# Substitutions in a minibinder against a RelE/StbE family toxin

The target was a bacterial type II toxin-antitoxin system mRNA interferase toxin of the RelE/StbE family.

Target sequence: MKLNWSSSYKRAFKRTVKINPDAQQKIITVMEKLSIDPFSLELKTHKLKGILENSWACAAGYDLRIIFNFVKNTETSEAEILLIDIGTHDQVY

Starting binder sequence: QIVNIEGREVPAEDLRRIFREYMEDLDRAVRELIREEGLSPSDPRVREIRRQIFQFFVEVIMEEQ

All structures were modeled, and every effect on binding is a prediction drawn from them.

## 1. F56L+E63I

F56L+E63I scored far below the starting sequence and gave no reliable binding mode. In helix 2, binder F56 had nestled among target W5, Y9, K10, F13 and M31, while binder E63 had formed a salt bridge with target K10. Leucine may have underfilled this largely aromatic site and isoleucine could not pair with lysine, but the two effects were not separable.

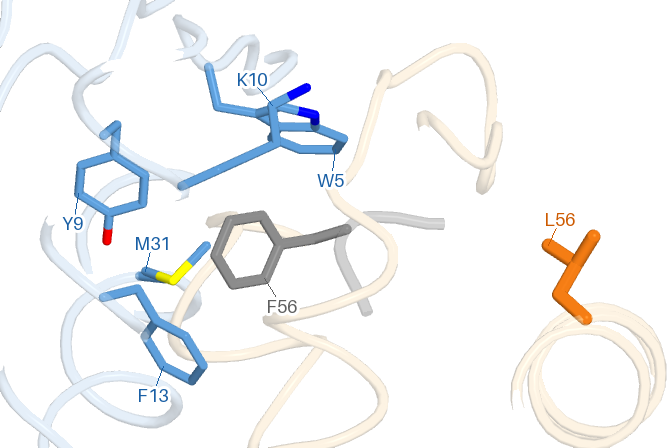
F56L overlaid on the parent pose near target W5, Y9, K10, F13 and M31, with the old side chain gray, the new one orange and target residues blue. Throughout, dashed lines are the polar contacts of just the one model drawn; the text counts only contacts that most of the models share.

## 2. I49V+E63D

I49V+E63D ranked higher and became the parent sequence. The smaller valine in helix 2 stayed against target E32 but no longer reached target I36. Binder D63 lost the salt bridge to target K10 and only grazed target K14, while helix 1 gained packing on target T29 and K33. These contacts did not clearly explain the gain.

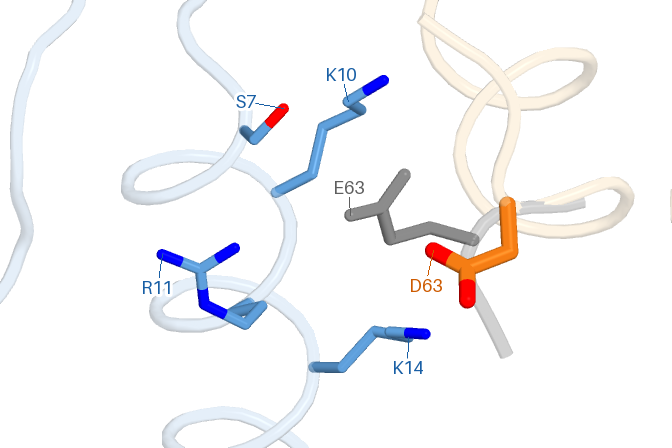
E63D beside target S7, K10, R11 and K14.

## 3. F56Y+Q65M

F56Y+Q65M was computed to be strongly unfavorable, and the complex could not be modeled with confidence. Binder Q65, at the chain end, had made no stable target contact. The likelier cause was therefore position 56, where a hydroxyl may have crowded the site around target F13 and M31.

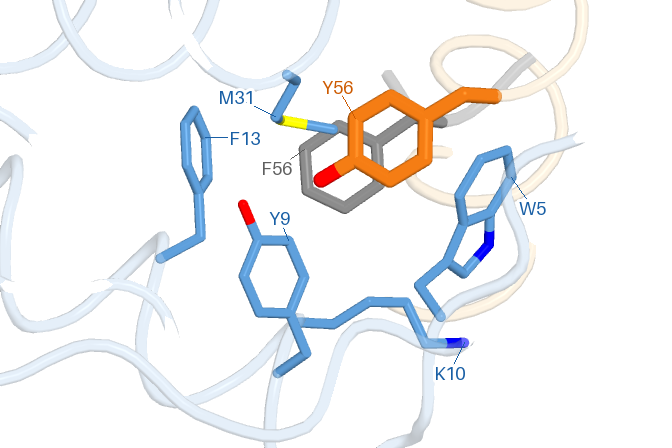
F56Y overlaid on the parent pose among target W5, Y9, K10, F13 and M31.

## 4. A29E+R45H

A29E+R45H ranked far lower than the parent sequence. Binder A29 in helix 1 had rested against target I28 and T29. Glutamate added hydrogen bonds to target Q25 and T29 but brought negative charge close to target E32, and binder E32 lost its hold on target T29. In helix 2, histidine gave up the packing of binder R45 on target I36, so either substitution could have contributed.

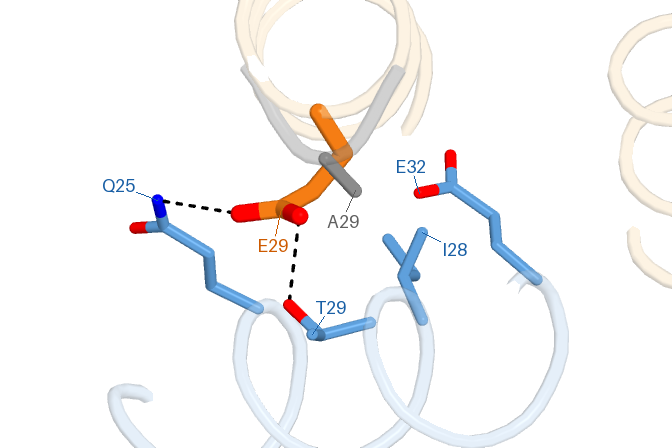
A29E with target Q25, I28, T29 and E32.

## 5. E21S

E21S alone was predicted to destabilize the complex sharply. The backbone hydrogen bond from this helix 1 position to target Q24 dwindled to a marginal contact, and binder Y22 and F57 both left target F13. Since serine retains the backbone atoms, the effect was probably indirect, perhaps reflecting its weaker helix propensity.

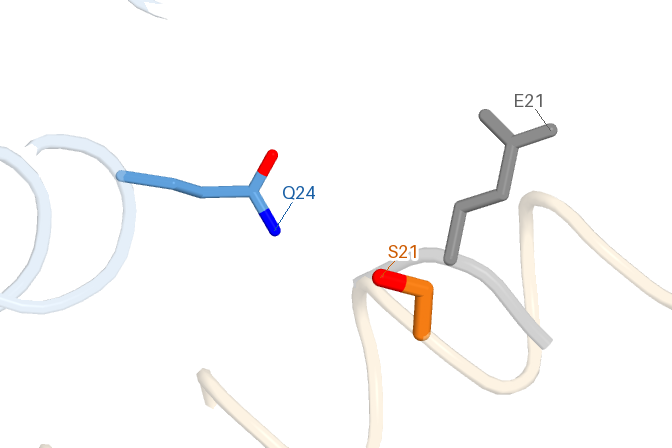
E21S next to target Q24.

## 6. L33N+F56W

L33N+F56W scored far below the parent sequence, with no dependable placement on the target. Binder L33 in helix 1 had covered target E32, K33 and I36, a surface that polar asparagine would likely suit poorly. Tryptophan may also have been too bulky for the site that phenylalanine occupied.

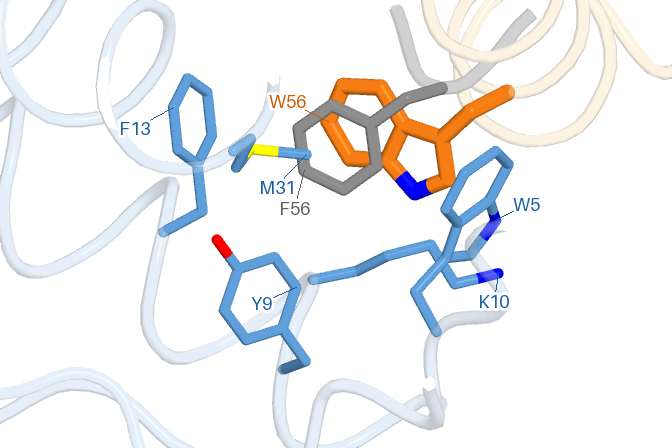
F56W overlaid on the parent pose among target W5, Y9, K10, F13 and M31.

## 7. F57L

F57L ranked lower. In helix 2, binder F57 had spanned target F13 and I28, whereas leucine reached only F13. Binder I53 picked up contact with target I28, but this apparently did not make up for the larger ring.

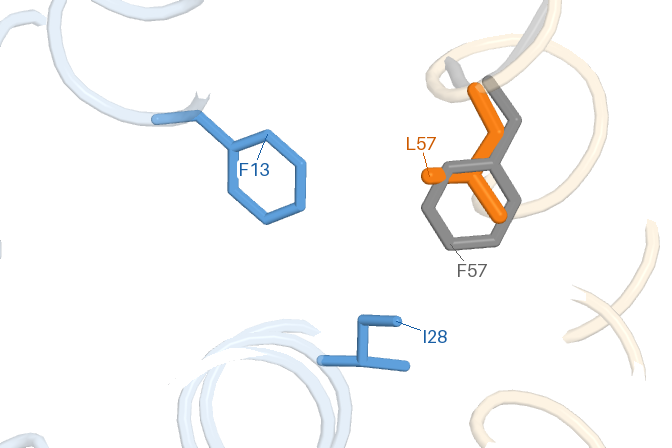
F57L with target F13 and I28.

## 8. L33K+Q65Y

L33K+Q65Y was computed to be highly unfavorable and left the binding mode uncertain. Lysine replaced the leucine that had packed on target E32, K33 and I36, which would put positive charge near target K33. Because binder Q65 had no lasting contact, position 33 was the more plausible cause, though it was not tested alone.

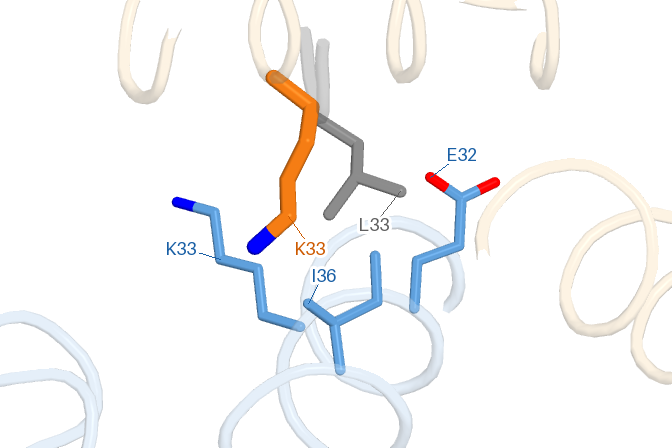
L33K with target E32, K33 and I36.

## 9. A29D+F57L

A29D+F57L ranked far lower, a larger drop than F57L had caused alone. Like glutamate before it, aspartate hydrogen-bonded to target T29 but sat near the like charge of target E32. Binder L57 only brushed target I28, and binder E21 and D25 lost their hydrogen bonds to target Q24. The added penalty suggested that an acid fitted position 29 poorly.

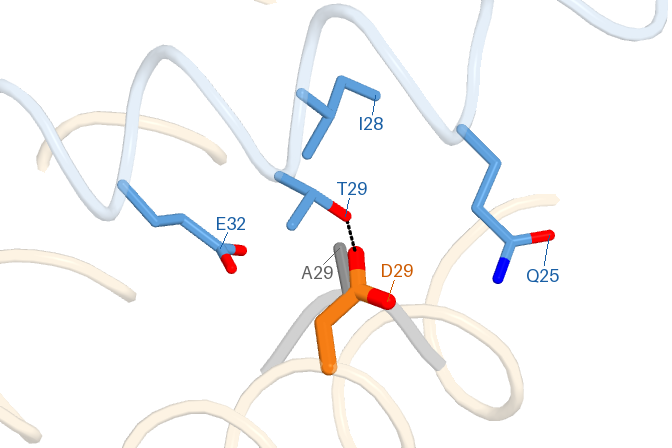
A29D with target Q25, I28, T29 and E32.

## 10. E36D+E37Y

E36D+E37Y was predicted to stabilize the complex and became the new parent sequence. In helix 1, binder D36 kept the salt bridge to target K33. Binder E37 had faced the like charge of target D37; tyrosine instead lay against target K33, I36, D37 and S40 and hydrogen-bonded to the backbone of target K33 and D37. Trading repulsion for packing plausibly helped, although neither substitution was tested separately.

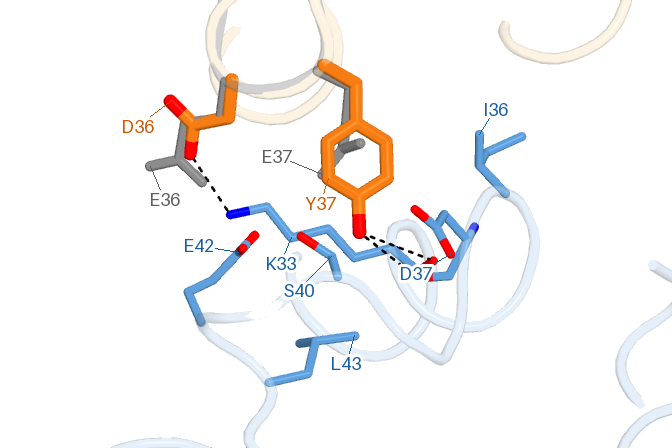
E37Y and E36D with target K33, I36, D37, S40, E42 and L43.

## 11. D25S

D25S scored below the parent sequence. Serine preserved this helix 1 position's hydrogen bond to target Q24, but its packing shifted from target Q25 to Q24. Binder E21 lost its backbone hydrogen bond to target Q24 and binder Y22 left target F13, suggesting that aspartate helped seat this stretch of helix.

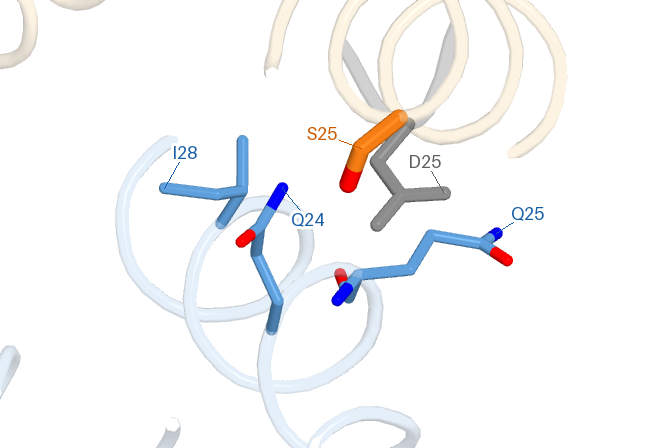
D25S with target Q24, Q25 and I28.

## 12. E32R

E32R was computed to be unfavorable. Binder E32 in helix 1 had hydrogen-bonded to target Q25 and T29, whereas arginine found no stable partner. Binder L33 and D36 also stopped packing on target K33. Nearby target K26 and K33 may have disfavored a positive charge here.

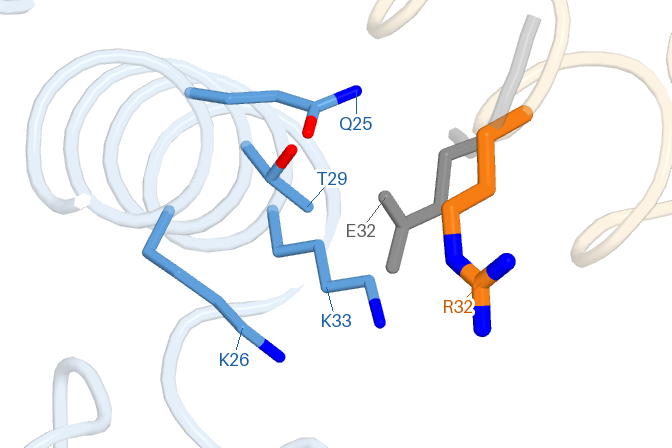
E32R with target Q25, K26, T29 and K33.

## 13. L26Y+D36S

L26Y+D36S ranked far lower. Binder position 26 in helix 1 only skirted target I28 and E32 with either side chain. Serine reduced the salt bridge with target K33 to a hydrogen bond, and binder Y37 lost its hydrogen bonds to the target backbone while gaining others to target S40 and E42. The missing charge pair was a plausible cause, but tyrosine at 26 could also have disturbed the binder's fold.

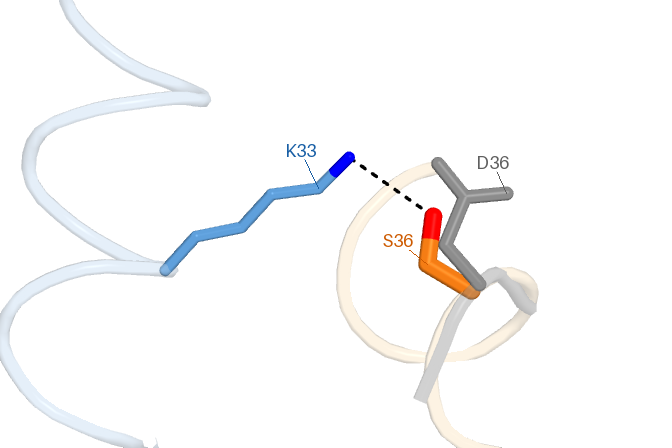
D36S beside target K33.

## 14. Y37N+V60F

Y37N+V60F was predicted to destabilize the complex substantially. Asparagine retained none of the tyrosine's contacts with target K33, I36, D37 and S40. In helix 2, binder F60 touched target K10, F13 and K14 as valine had, though binder Y22 lost target F13. The vacated patch at position 37 was the clearer defect, but crowding at 60 remained possible.

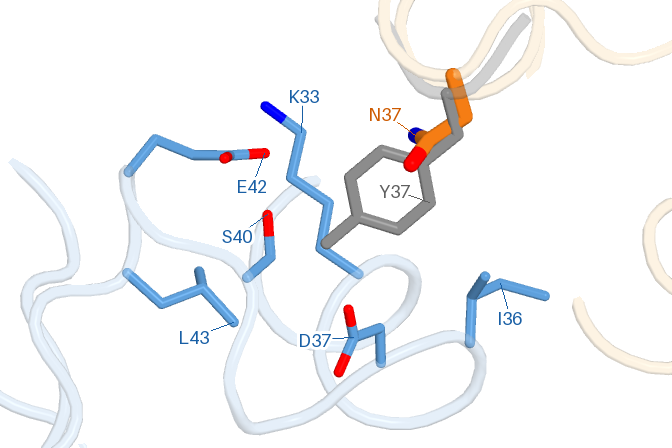
Y37N with target K33, I36, D37, S40, E42 and L43.

## 15. D25N

D25N scored far below the parent sequence. Like serine, asparagine kept the hydrogen bond to target Q24 but left target Q25, and the contacts of binder E21 with target Q24 and binder Y22 with target F13 disappeared. Asparagine closely matches aspartate in size, which pointed to a role for the charge, although no salt bridge accounted for it.

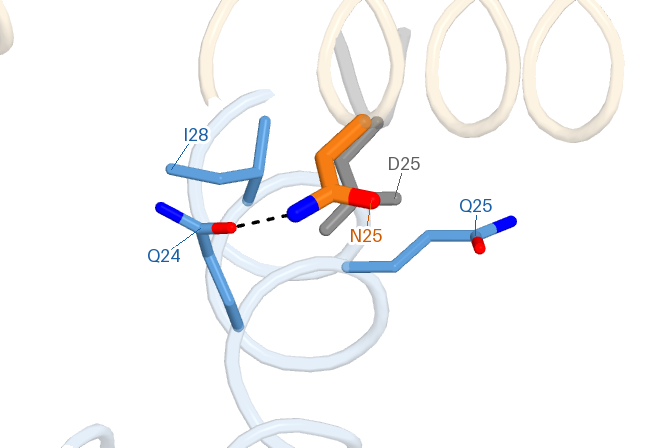
D25N with target Q24, Q25 and I28.

## 16. Y37F+D63E

Y37F+D63E ranked about level with the parent sequence and was not carried forward. Phenylalanine covered target K33, I36, D37 and S40 without the tyrosine's hydrogen bonds. Binder D63 formed a salt bridge with target K10 in this parent, and glutamate kept it while adding packing. Unless the two effects canceled, the ring at 37 mattered more than its hydroxyl.

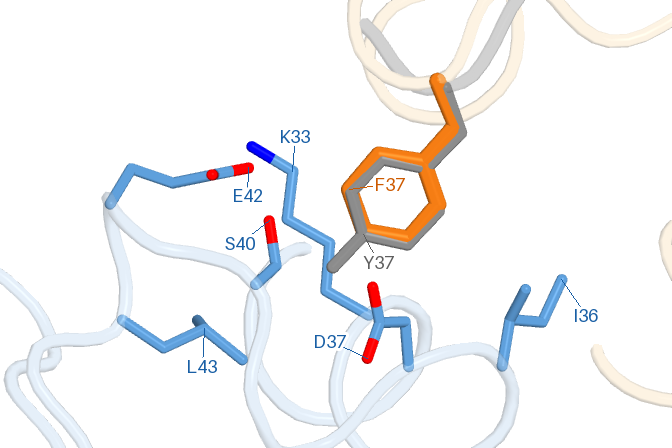
Y37F with target K33, I36, D37, S40, E42 and L43.

## 17. V30T

V30T scored above the parent sequence and was retained. In helix 1, threonine kept the backbone hydrogen bond to target E32 and added a side-chain hydrogen bond to the same residue. Binder V49 gained packing on target S35, while binder E32 lost its hydrogen bond to target T29. The gain probably came from giving the target carboxylate a donor with little change in shape.

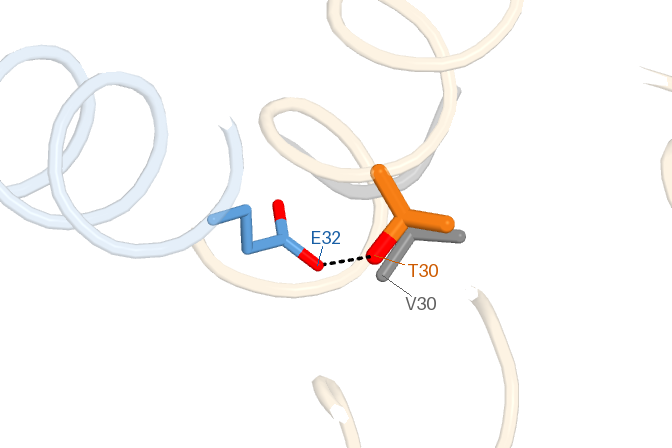
V30T beside target E32.

## What the predictions favored

The best design carried V30T+E36D+E37Y+I49V+E63D. It ranked far higher than the starting sequence, and its interface was modeled with confidence.

Final binder sequence: QIVNIEGREVPAEDLRRIFREYMEDLDRATRELIRDYGLSPSDPRVREVRRQIFQFFVEVIMDEQ

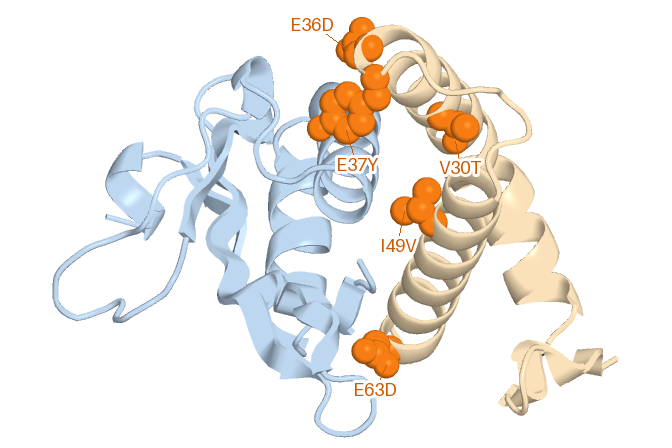
The final complex, with the target pale blue, the binder pale orange and side chains that differ from the start as orange spheres.

The predictions favored a nonpolar core, with binder F56 among target W5, Y9, K10, F13 and M31, and binder F57 against target I28. Along helix 1, they favored small A29 against target I28 and T29, hydrophobic L33 against target I36, and an aromatic ring at 37 over target K33, I36, D37 and S40.

Around this core, the preferred binder residues were E21 and D25 near target Q24, a hydroxyl at 30 for target E32, and acids at 32, 36 and 63 facing target K26, K33 and K10, respectively.

Changes to avoid included a smaller side chain at binder position 57, serine at 21, neutral replacements at 25 and arginine at 32. Variants that replaced F56, made 33 polar, put an acid at 29, or removed the charge at 36 or the ring at 37 also ranked far lower, though each carried a second substitution.